Engineer: The target is an alpha-D-phosphohexomutase alpha/beta/alpha domain-containing protein from Selenomonas.

Target sequence: MNIMDNNLREVEQLIMESDFDPAGGNPEKSLKADVMENYVEQLLSAIDLRQLKPYKVVANTVNATAGPVINALEKKLPFDIVKVHNVFDRSFPNGVPDSNDQAMRDYTAAAVREQEADMGVLWDLDFGRCCLFDEKGEVIEGECKTRGMLVWILVLALLAKSDCRTVSELLPDRSFCFEKLVESLKQLSK

Starting minibinder: PGAEEQMEMLGEKLDRLGALETMEYMIEPLLDEMEDEDDKYALLNAVRRPVNAALADDDEAYKKYVKAAEKLKRELEAKQAAIKQ

Folding the sequences together gives this model.
Amino acid sequence: MNIMDNNLREVEQLIMESDFDPAGGNPEKSLKADVMENYVEQLLSAIDLRQLKPYKVVANTVNATAGPVINALEKKLPFDIVKVHNVFDRSFPNGVPDSNDQAMRDYTAAAVREQEADMGVLWDLDFGRCCLFDEKGEVIEGECKTRGMLVWILVLALLAKSDCRTVSELLPDRSFCFEKLVESLKQLSK
Amino acid sequence: PGAEEQMEMLGEKLDRLGALETMEYMIEPLLDEMEDEDDKYALLNAVRRPVNAALADDDEAYKKYVKAAEKLKRELEAKQAAIKQ
Repeated sequence: MNIMDNNLREVEQLIMESDFDPAGGNPEKSLKADVMENYVEQLLSAIDLRQLKPYKVVANTVNATAGPVINALEKKLPFDIVKVHNVFDRSFPNGVPDSNDQAMRDYTAAAVREQEADMGVLWDLDFGRCCLFDEKGEVIEGECKTRGMLVWILVLALLAKSDCRTVSELLPDRSFCFEKLVESLKQLSK
Repeated sequence: PGAEEQMEMLGEKLDRLGALETMEYMIEPLLDEMEDEDDKYALLNAVRRPVNAALADDDEAYKKYVKAAEKLKRELEAKQAAIKQ
């Protein structure tokens, strides 16, 4: 049996069984919940939760779909998450999410400083890209691939295993590279 | 060797699933406006079909299905705009 054919039939069946109201009622929440659960399960499979510390993190999702993801992850992560513009709103009342937008960066940095957070994160529309903020609210730029929903957790995992006390000590050049973070974390897990 | 490749594959998979979740949310206004049930099912199927390819790490199928979904979305947006005029 072709795995794509089998999964397609499952999706079609799920759609047929969903509470679907295209005229503006209750959209297909059950199907979205299944994708979310799959997403969270796969993300957490890569992380050793036992070695994370209860860091304080400002999470600016700019009213995009990253908000619901952060809500689901918060329940399973030890972090104290300060949510900024977390409610999904496709009218984007705070602007279309853009991790390069200076006003959004300034807002996130200010929240990091005000909250005395250990780190901040600002995601793009589809959360595949992000930028980070150290504990001083200074921007940490992503090189090449950012892997926006993984990288912030990897930085905090690395911080917890390192001799550094702060993100600014861990990343003094104010940049990150996903591949180097993975390599560094692998080395410390010996 | 391979742990870095596995994490890279996971990162790509998560990026793709996130993009698909965003696309599904963004088509909801179009679905709410449409009256043709066949068109609604076609659009939903087209947007959801790449999910299985992403879960299977099938890069060629993923790109093909996303391109098809974007094309269908544009066609249905144009059709809906013409109806509203």

Analyst: Nothing here is measured; every structure and every effect on binding is a model's prediction.

Engineer: What does E24K do in the binder's first helix?

Analyst: Binder Glu24 only grazes target Lys32. The mutant ranks far better and becomes the working design. The new lysine packs against Lys32, and the pose shifts, bringing binder Ala3 onto target Lys186 and binder Leu17 onto target Asn38. Two lysines have no charge attraction, so the gain probably comes from hydrocarbon packing and the altered pose.

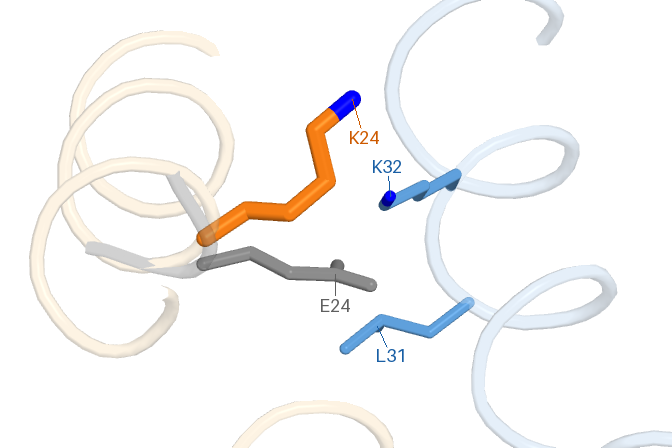
E24K beside target Leu31 and Lys32, with the old binder laid onto the new pose, the old side chain gray, the new one orange and target residues blue. Throughout, dashed lines are the polar contacts of just the one model drawn; the text goes by what most predictions agree on, which may be fewer bonds.

Engineer: What about E75K, in the third helix?

Analyst: Binder Glu75 sits near the like charge of target Glu10. The ranking is about the same, so the mutation is left out. Lys75 just brushes target Leu8, and the repulsion it removes apparently costs little.

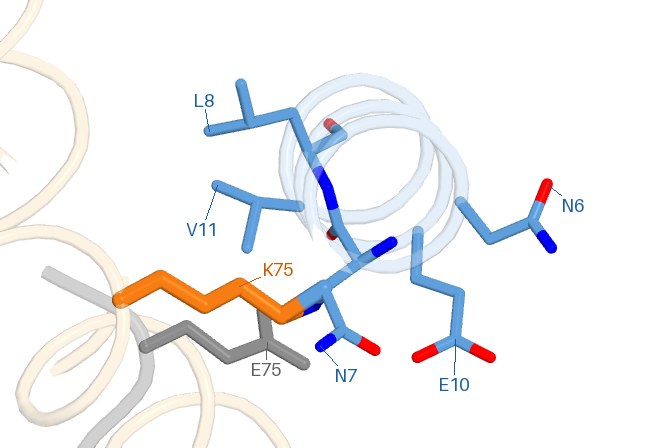
E75K with target Leu8, Glu10 and Val11.

Engineer: How does L17V fare in the first helix?

Analyst: Binder Leu17 rests against target Asn38 and Tyr39. Valine is predicted to weaken binding, so leucine stays. The shorter side chain keeps only Tyr39, and the pose shifts. Some contacts form elsewhere, but binder Leu14 leaves target Gln42 and binder Tyr25 leaves target Pro68. Leucine's reach seems to help seat the helix.

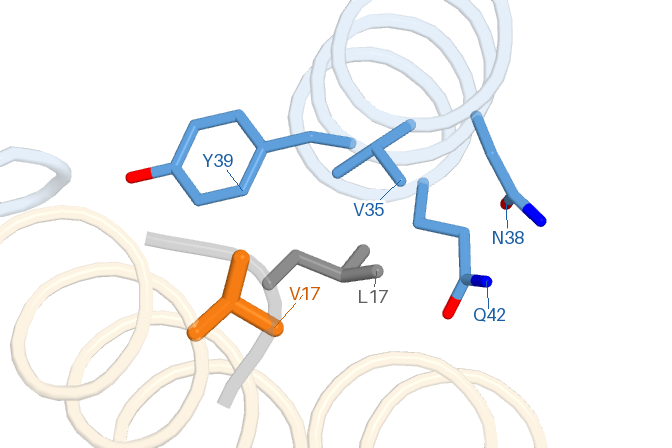
L17V with target Val35, Asn38, Tyr39 and Gln42.

Engineer: And G18S, next door?

Analyst: Binder Gly18 makes faint contact with target Tyr39 and Phe127. The modelled interaction gets weaker, and glycine is retained. Serine hydrogen-bonds to the backbone of target Asp126 and packs against Phe127, but contacts elsewhere with target Asn38, Gln42 and Lys186 disappear. Making room for even a small side chain may cost more than the bond returns.

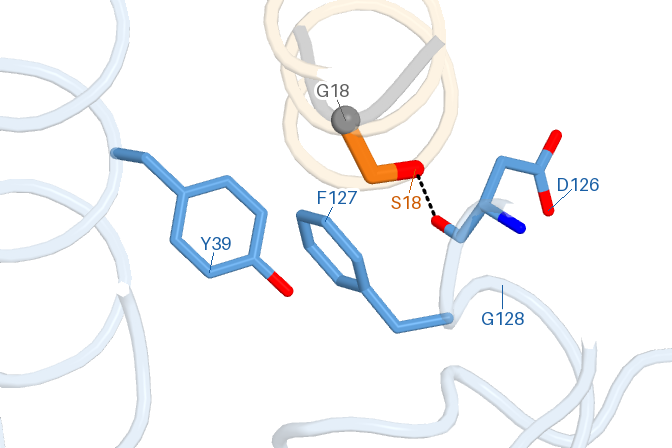
G18S with target Tyr39, Asp126 and Phe127.

Engineer: What happens with L10V, earlier in that helix?

Analyst: Binder Leu10 lies against target Gln42 and Ala46. Predicted binding hardly changes, and the working design stands. Valine only skims those residues and target Ser45, while binder Glu12 gains a salt bridge to target Arg147. Either close packing matters little here or changes elsewhere compensate.

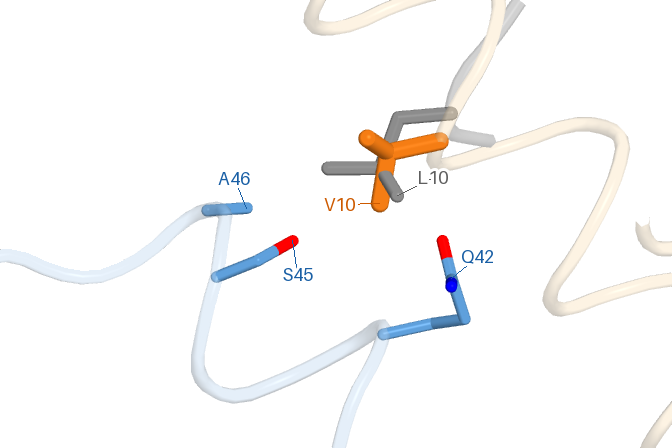
L10V with target Gln42, Ser45 and Ala46.

Engineer: What does A42G do in the second helix?

Analyst: Binder Ala42 packs against target Ile15. This mutant ranks worse and is dropped. Glycine scarcely reaches Ile15, and binder Tyr25 loses its backbone hydrogen bond with target Arg90. The missing methyl contact is a plausible cause, and glycine also tends to destabilize helices.

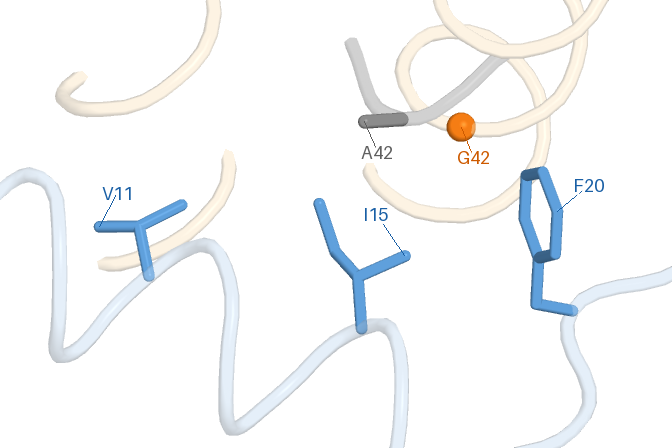
A42G with target Val11, Ile15 and Phe20.

Engineer: And L44F, on the same helix?

Analyst: Binder Leu44 sits against target Pro27 and Glu28. The modelled interaction gets much weaker, so leucine remains. Phenylalanine keeps Pro27 but loses target Glu28, and the bond between binder Tyr25 and target Arg90 goes too. The rigid ring may fit poorly enough to disturb other parts of the interface.

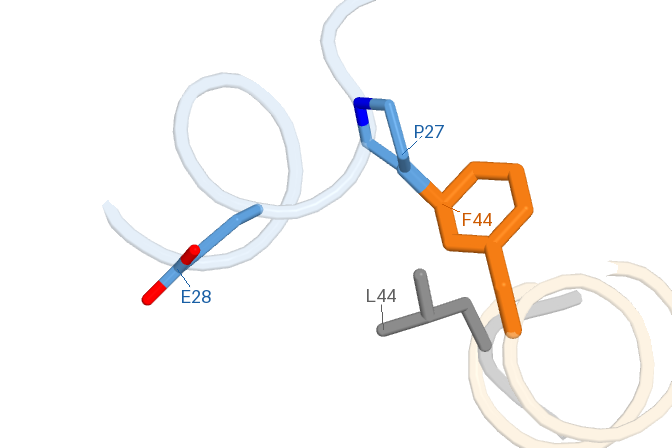
L44F with target Pro27 and Glu28, the old binder laid onto the new pose.

Engineer: How does L44K compare with the working design?

Analyst: It replaces the same leucine against target Pro27 and Glu28. It ranks worse and is not kept. Lysine preserves both contacts and adds a salt bridge to target Glu28, so the local contacts don't explain the result. Elsewhere, binder Leu17 leaves target Asn38 and binder Asp39 nears the like charge of target Glu12, which may contribute.

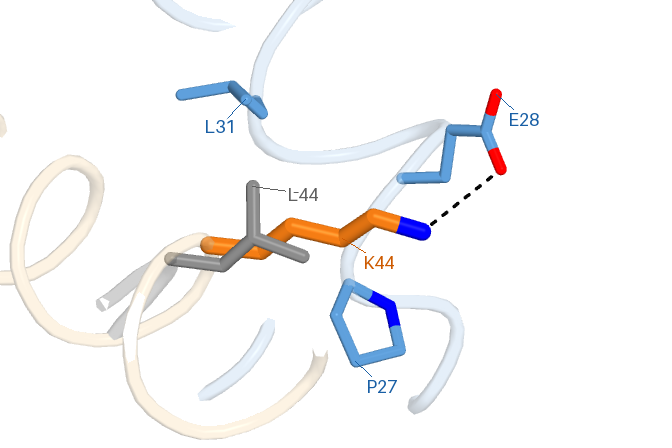
L44K with target Pro27, Glu28 and Leu31.

Engineer: Back in the first helix, what about E12D?

Analyst: Binder Glu12 lightly touches target Arg147. The modelled interaction is essentially unchanged, and glutamate stays. Aspartate forms salt bridges with target Lys145 and Arg147, while binder Ala3 loses target Lys186. The bridges may add little because pairing charges means giving up favorable contact with water.

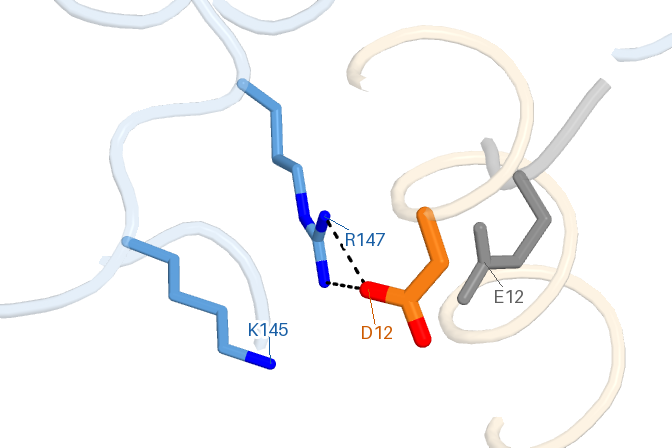
E12D with target Lys145 and Arg147.

Engineer: What does A3F do near the start of that helix?

Analyst: Binder Ala3 contacts target Lys186. The mutation is predicted to strengthen binding and joins E24K in the working design. Phenylalanine covers target Val182 as well as Lys186. Binder Glu4 now packs against both, and binder Met7 reaches target Leu154. A larger nonpolar side chain probably buries more of this surface.

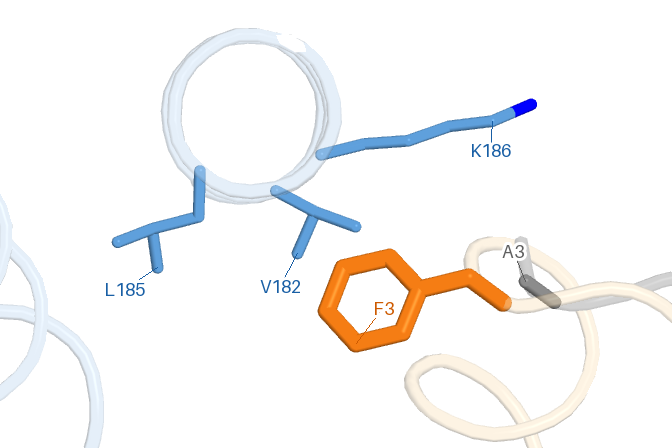
A3F with target Val182, Leu185 and Lys186.

Engineer: And E28S, toward the other end of the helix?

Analyst: Binder Glu28 forms a salt bridge with target Arg90. The mutant ranks far worse and is set aside. Serine hydrogen-bonds to the target's own Glu28 and Lys32, but the bridge is gone, as is binder Tyr25's backbone bond with Arg90. A short, neutral side chain apparently cannot replace that charged anchor.

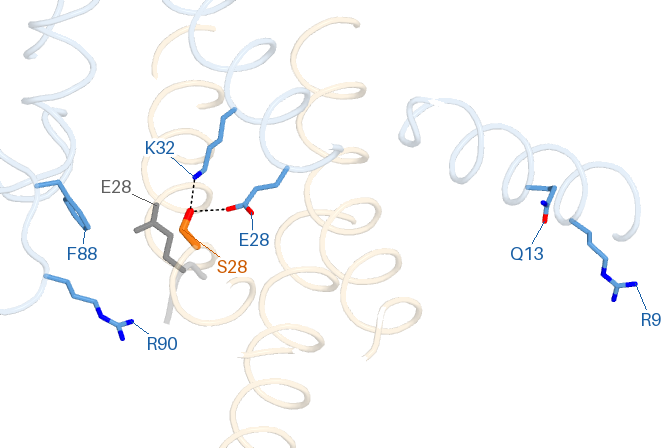
Binder mutation E28S with target Glu28, Lys32, Phe88 and Arg90.

Engineer: How does E21W, also in the first helix, turn out?

Analyst: Binder Glu21 has only glancing contact with target Val35, Met36 and Val69. Tryptophan is predicted to weaken binding greatly, so glutamate stays. The ring packs against all three, plus target Leu31 and Tyr39. However, the pose shifts, breaking the bridge from binder Glu28 to target Arg90 and costing binder Leu14 and Tyr25 some packing. Its bulk likely pushes the helix away from more valuable contacts.

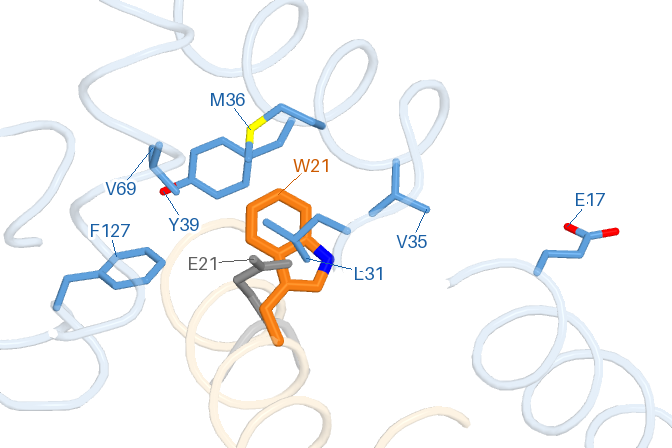
E21W with target Leu31, Val35, Met36, Tyr39 and Val69.

Engineer: What about R48W in the second helix?

Analyst: Binder Arg48 hydrogen-bonds to the backbone of target Phe20. The modelled interaction gets far weaker, and arginine is retained. Tryptophan packs against Phe20 without that bond. The pose moves, and binder Tyr25 and Glu28 both lose their bonds with target Arg90. The new packing seems a poor trade for these polar links.

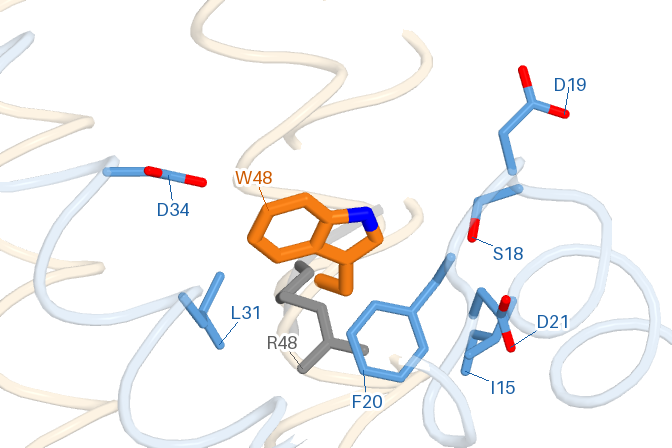
R48W with target Asp19, Phe20, Leu31 and Asp34.

Engineer: What happens with K24L in the first helix?

Analyst: In the current working design, binder Lys24 leans on target Val35. This mutant ranks better and is carried forward. Leucine packs against target Leu31 and Lys32. The progression from glutamate to lysine to leucine suggests that this site rewards nonpolar contact more than either charge.

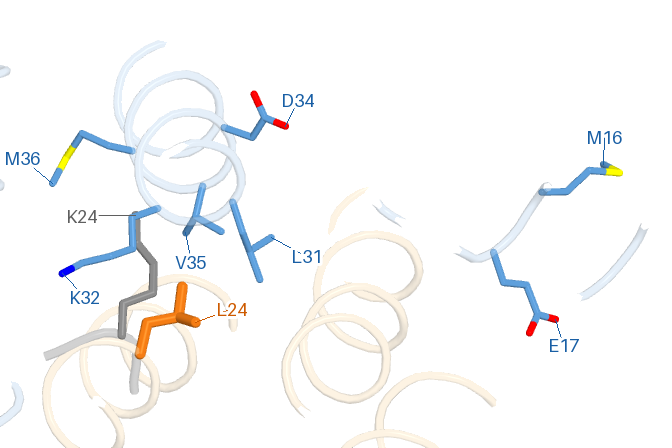
K24L with target Leu31, Lys32 and Val35.

Engineer: And F3I?

Analyst: Binder Phe3 lies across target Val182 and Lys186. The ranking barely moves, so phenylalanine stays. Isoleucine holds only Lys186, and binder Glu4 stops packing against both residues. Those extra contacts thus appear dispensable, and a hydrophobic side chain larger than alanine may be enough.

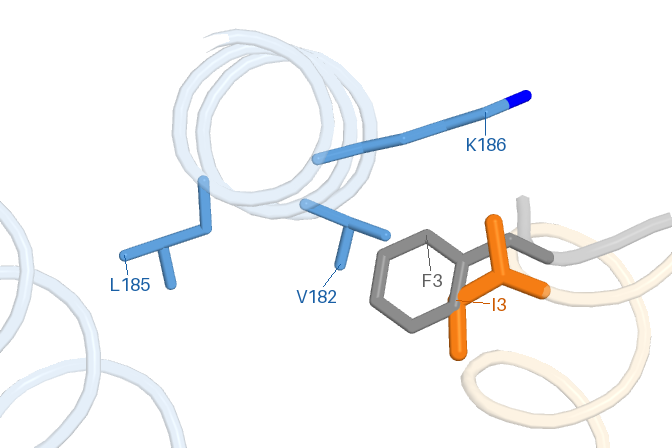
F3I with target Val182, Leu185 and Lys186.

Engineer: What does E8D do, further along that helix?

Analyst: Binder Glu8 forms salt bridges with target Lys145 and Arg147, close to the like charge of target Glu179. Predicted binding stays about level, and the mutation is not adopted. Aspartate keeps both bridges, avoids Glu179 and adds a backbone hydrogen bond with Arg147. Either acid seems to serve.

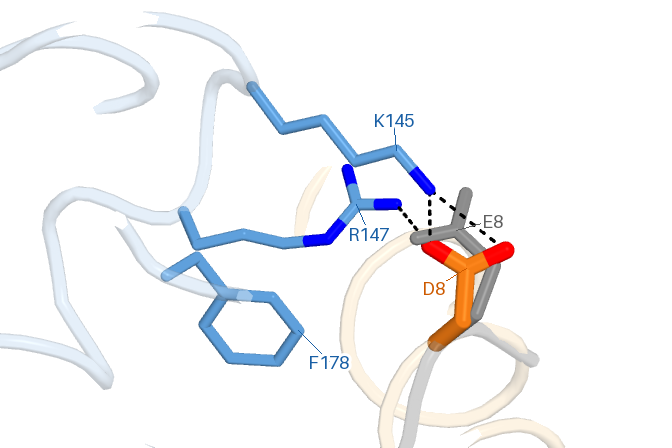
E8D with target Lys145, Arg147 and Phe178.

Engineer: Which design is best overall?

Analyst: Relative to the start it is A3F+E24L, with binder position 24 reached by way of lysine. It ranks far better than the starting design, and its interface is predicted with confidence.

Final sequence: PGFEEQMEMLGEKLDRLGALETMLYMIEPLLDEMEDEDDKYALLNAVRRPVNAALADDDEAYKKYVKAAEKLKRELEAKQAAIKQ

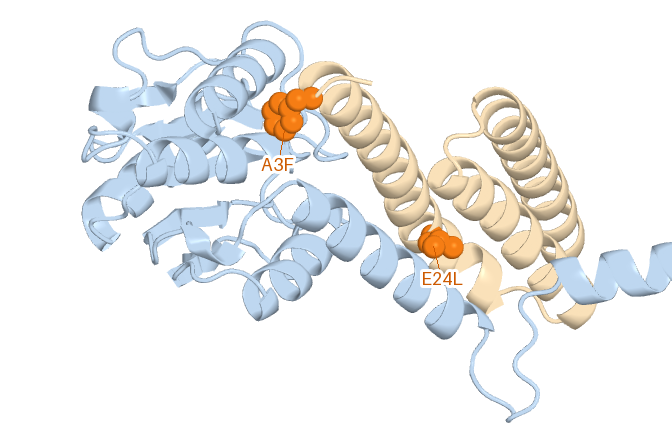
The final complex, with the target pale blue, the binder pale orange and side chains that differ from the start as orange spheres.

Engineer: What does this target want from a binder?

Analyst: The predictions favor a long first helix with a largely nonpolar face. Binder Met7, Leu14 and Leu17 cover the surface around target Tyr39, Leu43, Ala46 and Leu150, while binder Tyr25 lies against target Pro68 and Phe88. Binder position 3 does well with phenylalanine or isoleucine near target Lys186, and position 24 with leucine against target Leu31 and Lys32.

Acids flank that packing in the model. Binder Glu28 pairs with target Lys32 and Arg90, while binder Asp15 and either acid at position 8 meet target Arg147. On the binder's second helix, the predictions favor Ala42, Leu44 and Arg48, which forms a salt bridge with target Asp34 in the final complex.

They disfavor tryptophan at binder positions 21 and 48, serine at 18 and 28, valine at 17, glycine at 42, and phenylalanine or lysine at 44. Several of these add local contacts yet rank worse, and every mutant that ranks far worse loses a bond with target Arg90. The predictions favor added packing that leaves those bonds intact.